Interviewer: The target is NusB, a transcription antitermination protein from Bacillota. Its sequence is: MSRRSAREAVFKLVFEYLFYGEKNETTLEILKTDGSLTADDKAYIDRIYNGVADNFSELKSMVAKYAVGYDADRIYKPDLTALVIAAYELKYETEIPPAVVAASAVELVKRYSDEKSFSFVNGILSTLIKETNRG

The starting design is a 67-residue minibinder: MIISEYKDPGIKGGYAIFMRKGKYTAPVYLQKKKTIEEKKEIVSSSDKKEAEKLIKAAAEELAKELQ

The predicted pose of the binder on its target:
Amino acid sequence: MSRRSAREAVFKLVFEYLFYGEKNETTLEILKTDGSLTADDKAYIDRIYNGVADNFSELKSMVAKYAVGYDADRIYKPDLTALVIAAYELKYETEIPPAVVAASAVELVKRYSDEKSFSFVNGILSTLIKETNRG
Amino acid sequence: MIISEYKDPGIKGGYAIFMRKGKYTAPVYLQKKKTIEEKKEIVSSSDKKEAEKLIKAAAEELAKELQ
Repeated sequence: MSRRSAREAVFKLVFEYLFYGEKNETTLEILKTDGSLTADDKAYIDRIYNGVADNFSELKSMVAKYAVGYDADRIYKPDLTALVIAAYELKYETEIPPAVVAASAVELVKRYSDEKSFSFVNGILSTLIKETNRG
Repeated sequence: MIISEYKDPGIKGGYAIFMRKGKYTAPVYLQKKKTIEEKKEIVSSSDKKEAEKLIKAAAEELAKELQ
């Protein structure tokens, strides 16, 4: 339950980053005041947000590589946000099972995007899992 | 901060309101349901009610551009 709130906080932070190209400490601090978040949840938020921001060009390129026919700037913004977070977790959070990463991304898409995005997002997730976790 | 879904017939999209540098700042993004084309605009105001009016105006203008 609280990890869901942490993932939603990360979604909002990365969504903001997508539009402005910079971290916003005000947004981060406001979202971390959610009383349902544990210390571990707050550490998760910090780690994913900083990791995505530090690796944004790479993560966006990973997603764009498998979104054949269009550049990443034309992907529906909530879908791109969920996919960038998933790409980061698959590559850098190797203790999180790939199935959990995928389910979390779809949950964000269900909440913040359109059900017509599910096939698109699942297709890219499947490929990202293969390319990052084959060992 | 709010991420909300905005929908009109044939168009999907949304907006979010963030506090940035003392202002209510909102990216507004709309996409035609039948294409990949997306239009977006960022609006900003120090007054929350004014920001909400700008969001509505931006959504209406972007929807017209997508037609």

How does it sit?

Designer: It lays four strands against the target's helices and loops. Binder Ile3, Ala16, Phe18 and Tyr29 gather around target Phe15, while binder Thr25, Pro27 and Ile42 meet target Tyr20. Binder Arg20 forms salt bridges with target Glu16 and Glu22. Every structure and binding outcome here comes from computation rather than experiment.

Interviewer: What would you expect from swapping F18E and M19Y into the binder?

Designer: Expect weaker binding, likely. Binder Phe18 rests against target Phe15 and Glu16, and binder Met19 makes a backbone hydrogen bond to target Asn24. The candidate has no reliable pose. An acid beside target Glu16 could be repelled, but either swap may be responsible.

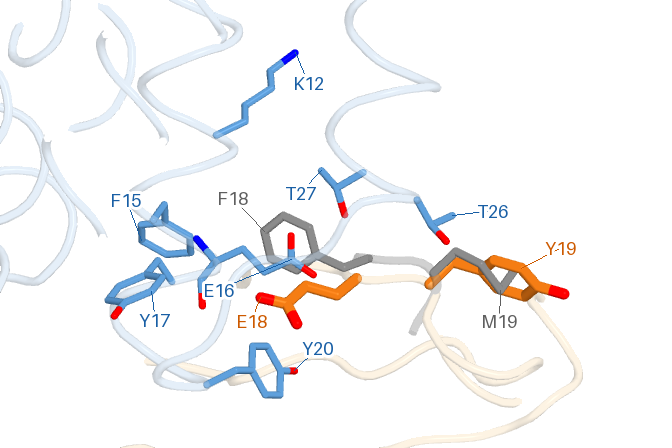
F18E and M19Y overlaid on the earlier pose near target Phe15, Glu16 and Thr26, with old side chains gray, new ones orange and target residues blue. The close-ups each come from a single predicted structure, whose polar contacts are dashed; the text counts only contacts that most of the models share.

Interviewer: What happens to binding with F18L alone?

Designer: It is predicted to fall, and the binder's placement becomes uncertain. Leucine stays hydrophobic, but may not replace the flat ring against target Phe15 and Glu16.

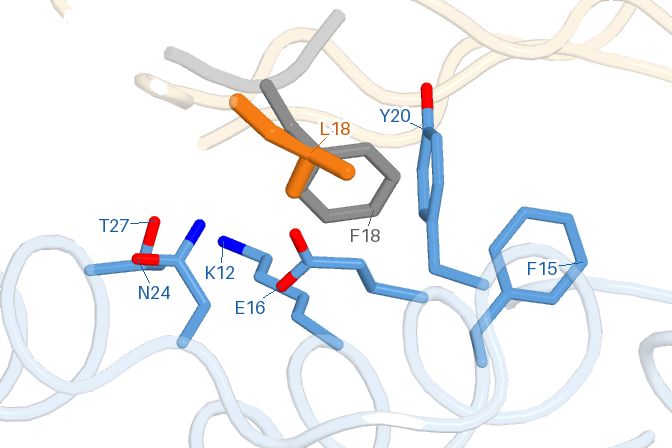
F18L beside target Phe15, Glu16 and Tyr20.

Interviewer: Where does F18M land relative to the incumbent, the best design so far?

Designer: Below it in the predictions, again without a dependable pose. Even flexible methionine cannot stand in, which suggests that ring shape matters here. The starting design remains the incumbent.

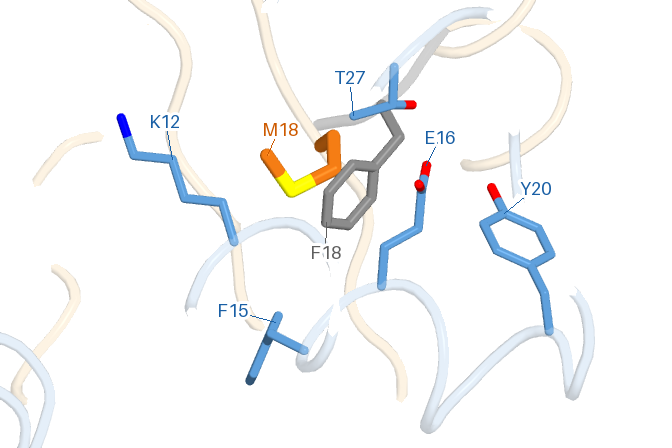
F18M near target Phe15, Glu16 and Thr27.

Interviewer: Up, down, or flat after T25S?

Designer: Up, as modelled, and this becomes the incumbent. Threonine only leans on target Tyr20, whereas serine also hydrogen-bonds to it. Losing the methyl group may let the hydroxyl turn toward its partner. Binder Phe18 now reaches that tyrosine too.

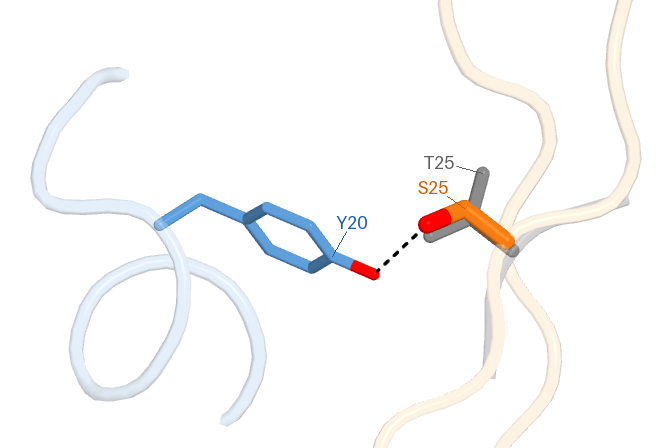
T25S beside target Tyr20.

Interviewer: What would you expect from G13L?

Designer: Expect much weaker binding. Binder Gly13 makes a backbone hydrogen bond to target Tyr76, and the leucine candidate cannot be placed with confidence. A side chain may crowd that close approach or disfavor the backbone shape it needs.

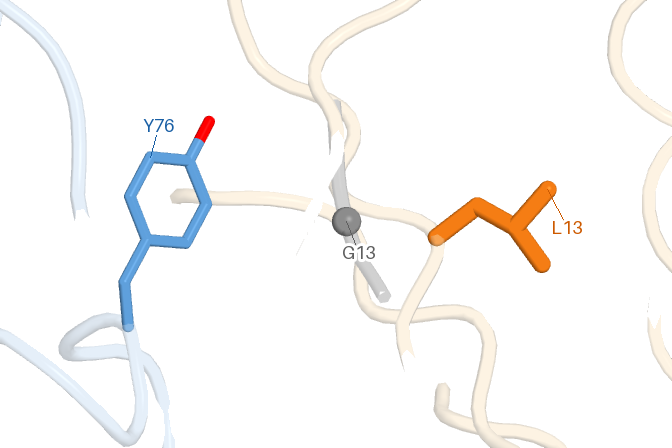
G13L beside target Tyr76.

Interviewer: What happens with E5D and A16W?

Designer: Predicted binding goes down. Neither acid at binder position 5 holds a steady target contact. Binder Ala16 touches target Phe15, and tryptophan adds target Phe11, Lys12 and Tyr112. However, binder Phe18 shifts off target Phe15, so the bulk may gain contacts at its neighbors' expense.

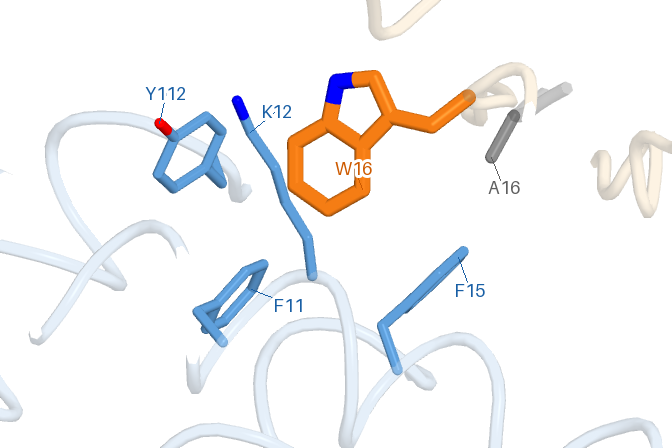
A16W among target Phe11, Lys12, Phe15 and Tyr112.

Interviewer: Where does the candidate with K40N and I42G land?

Designer: Far below the incumbent, by prediction, with no trustworthy pose. Binder Lys40 touches target Phe19 and sits near the like charge of target Lys77, while binder Ile42 covers target Tyr20. Glycine removes that cover and tends to destabilize strands, which may outweigh any relief from repulsion.

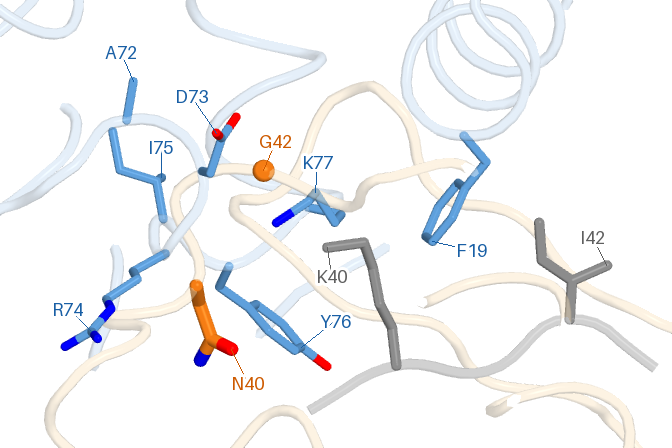
K40N and I42G overlaid on the earlier pose, with target Phe19, Tyr76 and Lys77.

Interviewer: Up, down, or flat after E5K with K40E?

Designer: Up in the predictions, and both swaps carry forward. Binder position 5, previously without a steady partner, now lies against target Tyr112 and hydrogen-bonds to the backbone of target Arg111 and Ser113. Binder Glu40 turns the like-charge pairing with target Lys77 into a salt bridge. Either could supply the gain.

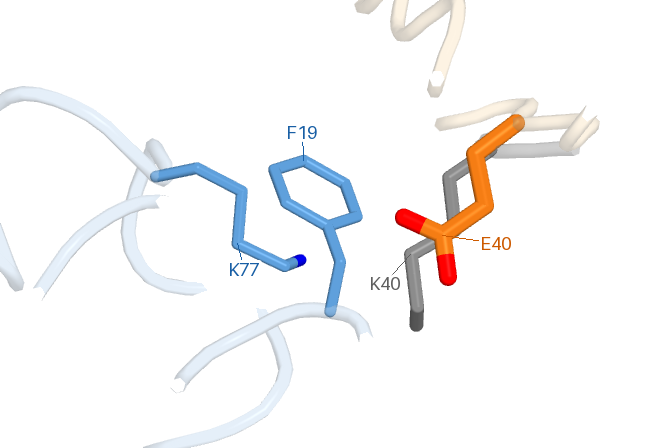
K40E near target Phe19 and Lys77.

Interviewer: What would you expect from E38Q?

Designer: Expect stronger binding, probably, so it joins the incumbent. Binder Glu38's salt bridge with target Lys77 gives way to a hydrogen bond to target Asp73's backbone and contact with target Arg74. With binder Glu40 nearby, a second acid may be less useful than a neutral amide.

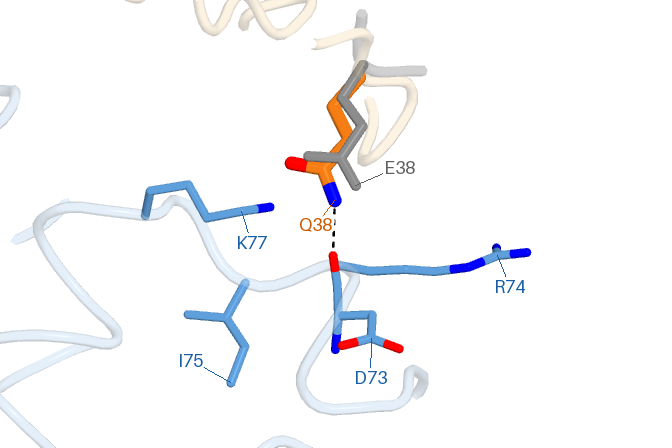
E38Q near target Asp73, Arg74 and Lys77.

Interviewer: What happens with Y29E and I42L?

Designer: Computed binding drops sharply, and no clear pose emerges. Binder Tyr29 nestles among target Phe15, Phe19, Tyr76 and Pro78, a largely nonpolar patch where burying a charge is probably costly. Changing binder Ile42 against target Tyr20 looks milder, but its share is unknown.

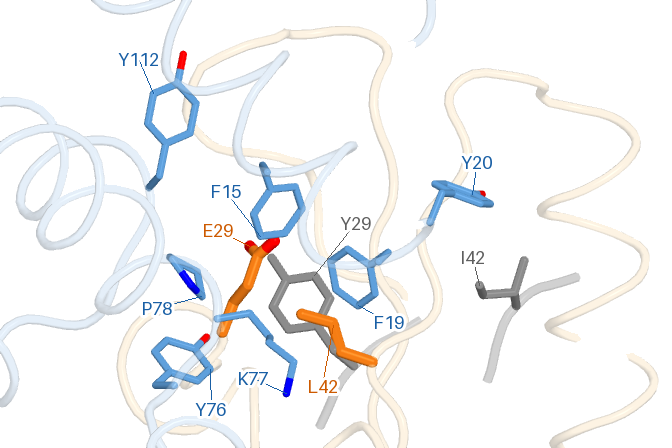
Y29E and I42L overlaid on the earlier pose near target Phe15, Phe19, Tyr20 and Tyr76.

Interviewer: Where does P27R land?

Designer: Below the incumbent, as modelled. Proline fits against target Phe19 and Tyr20; arginine keeps the first contact and hydrogen-bonds to the tyrosine. Elsewhere, some contacts form, but binder Gln31 leaves target Tyr76 and binder Ile36 leaves target Tyr70. The long side chain may shift how the sheet sits.

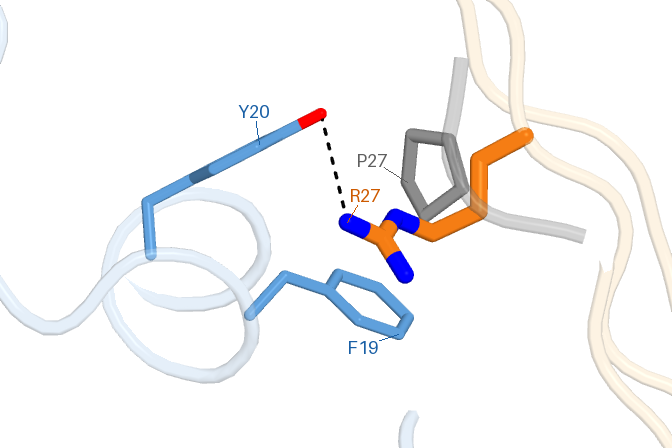
P27R beside target Phe19 and Tyr20.

Interviewer: Up, down, or flat after G14L with F18Y?

Designer: Up, by prediction, and both are kept. Binder Gly14 has no steady contact, whereas leucine reaches target Phe15 and Pro78. Binder Tyr18 keeps a ring against target Glu16, trades target Tyr20 for Thr27, and hydrogen-bonds to the backbone of target Lys12 and Glu16. Both the nonpolar filling and the added hydroxyl plausibly help.

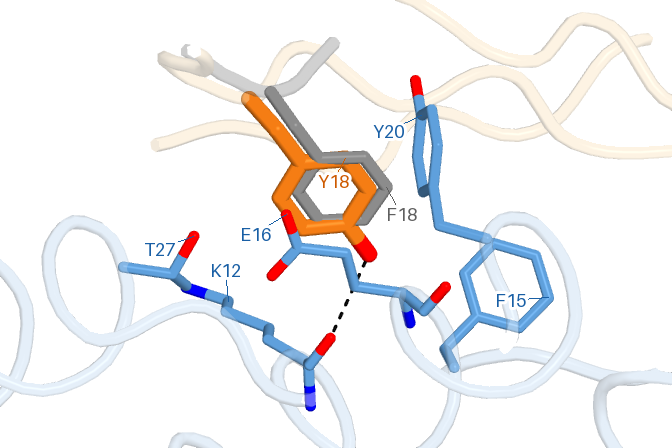
F18Y near target Lys12, Glu16 and Thr27.

Interviewer: What would you expect from R20K with Q38L?

Designer: Expect far weaker binding, with no settled pose. Binder Gln38 only grazes the target in this incumbent, while binder Arg20 bridges target Glu16 and Glu22. Lysine keeps the charge but lacks arginine's broad, forked tip. That makes it the likelier cause, though the swaps aren't separated.

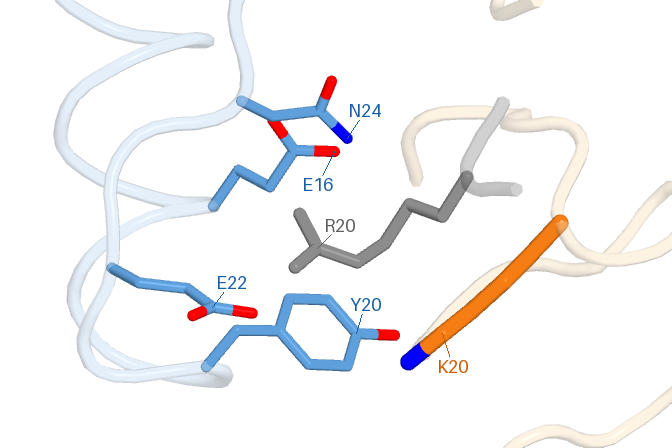
R20K near target Glu16, Tyr20, Glu22 and Asn24.

Interviewer: What happens with K5W and L14N?

Designer: Predicted binding falls steeply, leaving the pose unresolved. Tryptophan probably cannot reproduce binder Lys5's hydrogen bonds to the backbone of target Arg111 and Ser113. Asparagine, meanwhile, puts a polar group where binder Leu14 meets target Phe15 and Pro78.

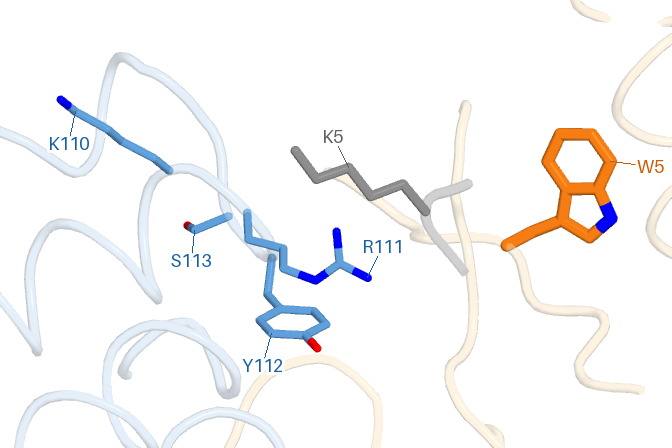
K5W overlaid on the earlier pose near target Arg111, Tyr112 and Ser113.

Interviewer: Where does Y18R land?

Designer: Far below the incumbent in the predictions, without a reliable placement. Arginine might seem a natural partner for target Glu16, but binder Tyr18 lies against that residue and bonds to its backbone. An opposite charge apparently cannot replace that fit.

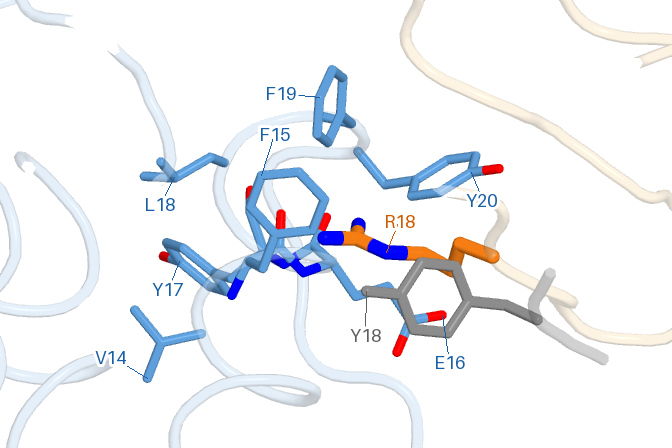
Y18R overlaid on the earlier pose near target Phe15, Glu16 and Tyr20.

Interviewer: Up, down, or flat after M19I with Q31R?

Designer: Far down, as computed, and the pose is uncertain. Binder Met19 touches target Thr26 and bonds through its backbone to target Asn24, while binder Gln31 rests on target Tyr76. Branched isoleucine might disturb that backbone bond, but this candidate alone cannot assign blame.

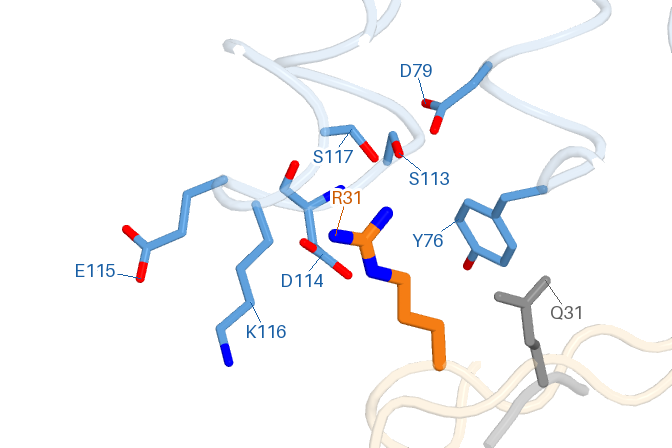
Q31R overlaid on the earlier pose, with target Tyr76, Asp79 and Asp114.

Interviewer: What would you expect from K5A with L14F?

Designer: Expect much weaker binding. Alanine loses all of binder Lys5's contacts with target Arg111, Tyr112 and Ser113. Phenylalanine retains leucine's contacts and adds target Tyr112, but binder Ile3 comes off target Phe15. Lost hydrogen bonds, crowding or both could explain it.

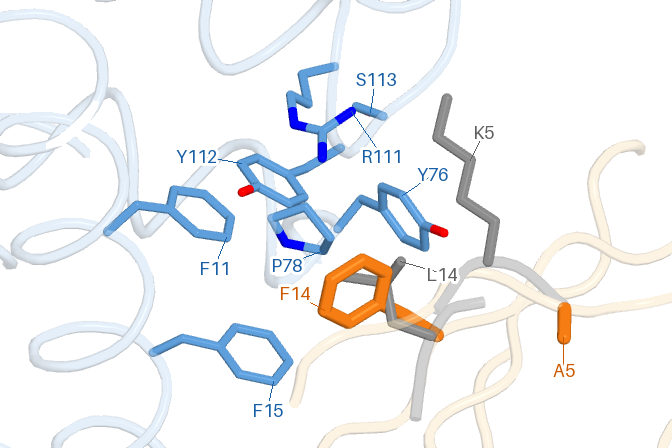
L14F and K5A near target Phe15, Pro78, Arg111 and Tyr112.

Interviewer: What happens with Q31R and E37K?

Designer: Predicted binding rises, giving a new incumbent. Binder Arg31 keeps glutamine's contact with target Tyr76 and adds a hydrogen bond to target Arg74's backbone. Binder position 37 has no steady contact before or after, though its charge could matter. Since arginine is accommodated here, M19I becomes the stronger suspect in the earlier pairing.

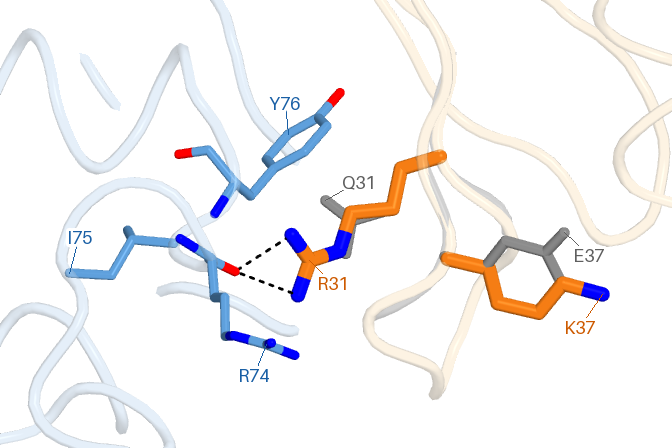
Q31R and E37K, with target Arg74, Ile75 and Tyr76.

Interviewer: Where does K12F with S25T land?

Designer: Far below the incumbent, by prediction. Binder Lys12 lies on target Tyr76 and forms a salt bridge with target Asp114. Phenylalanine moves to target Tyr112 and Ser113, and binder Gly13 loses its backbone bond. Threonine also gives up serine's hydrogen bond to target Tyr20, so both swaps probably cost something.

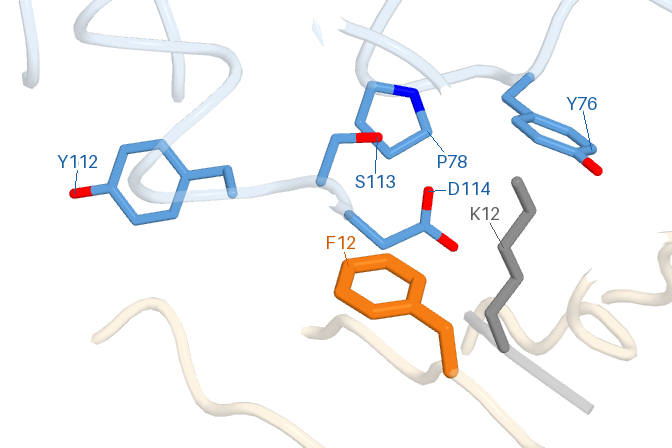
K12F near target Tyr76, Tyr112, Ser113 and Asp114.

Interviewer: Which design comes out best overall?

Designer: The one carrying E5K, G14L, F18Y, T25S, Q31R, E37K, E38Q and K40E. Its predicted binding is far better than the start's, and its interface is modelled confidently. Its sequence is: MIISKYKDPGIKGLYAIYMRKGKYSAPVYLRKKKTIKQKEEIVSSSDKKEAEKLIKAAAEELAKELQ

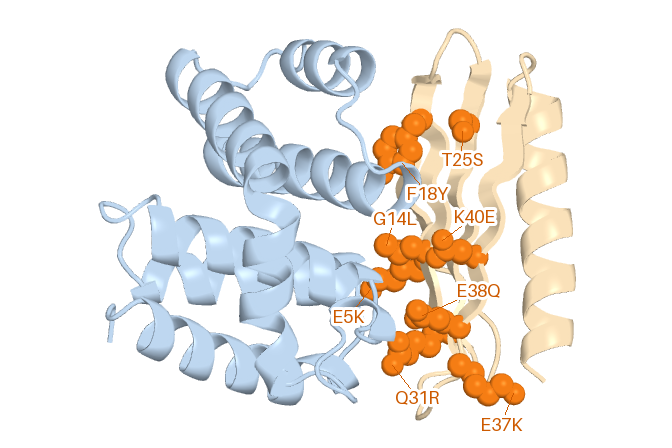
The final complex, with the target pale blue, the binder pale orange and side chains that differ from the start as orange spheres.

Interviewer: So what does this target want from a binder?

Designer: The predictions favor well-fitted nonpolar contact over target Phe11, Phe15, Phe19, Tyr20 and Pro78, supplied by binder Ile3, Leu14, Ala16, Pro27, Tyr29 and Ile42. They also favor an aromatic ring at binder position 18, glycine at 13 and a small hydroxyl at 25.

Around that core, they favor binder Arg20 facing target Glu16 and Glu22, and binder Lys12 facing target Asp114. Binder Lys5, Arg31 and Gln38 provide long hydrogen-bond donors for the target's backbone. An acid at binder position 40 avoids a like charge near target Lys77, although in the final model it rests on target Phe19 without the salt bridge.

The predictions argue against removing the binder's ring at 18, or putting leucine at 13 or arginine at 27. Less certainly, because those swaps come in pairs, they disfavor large rings at 5, 12, 14 and 16, asparagine at 14, an acid at 29, isoleucine at 19, glycine at 42, and even lysine in place of Arg20.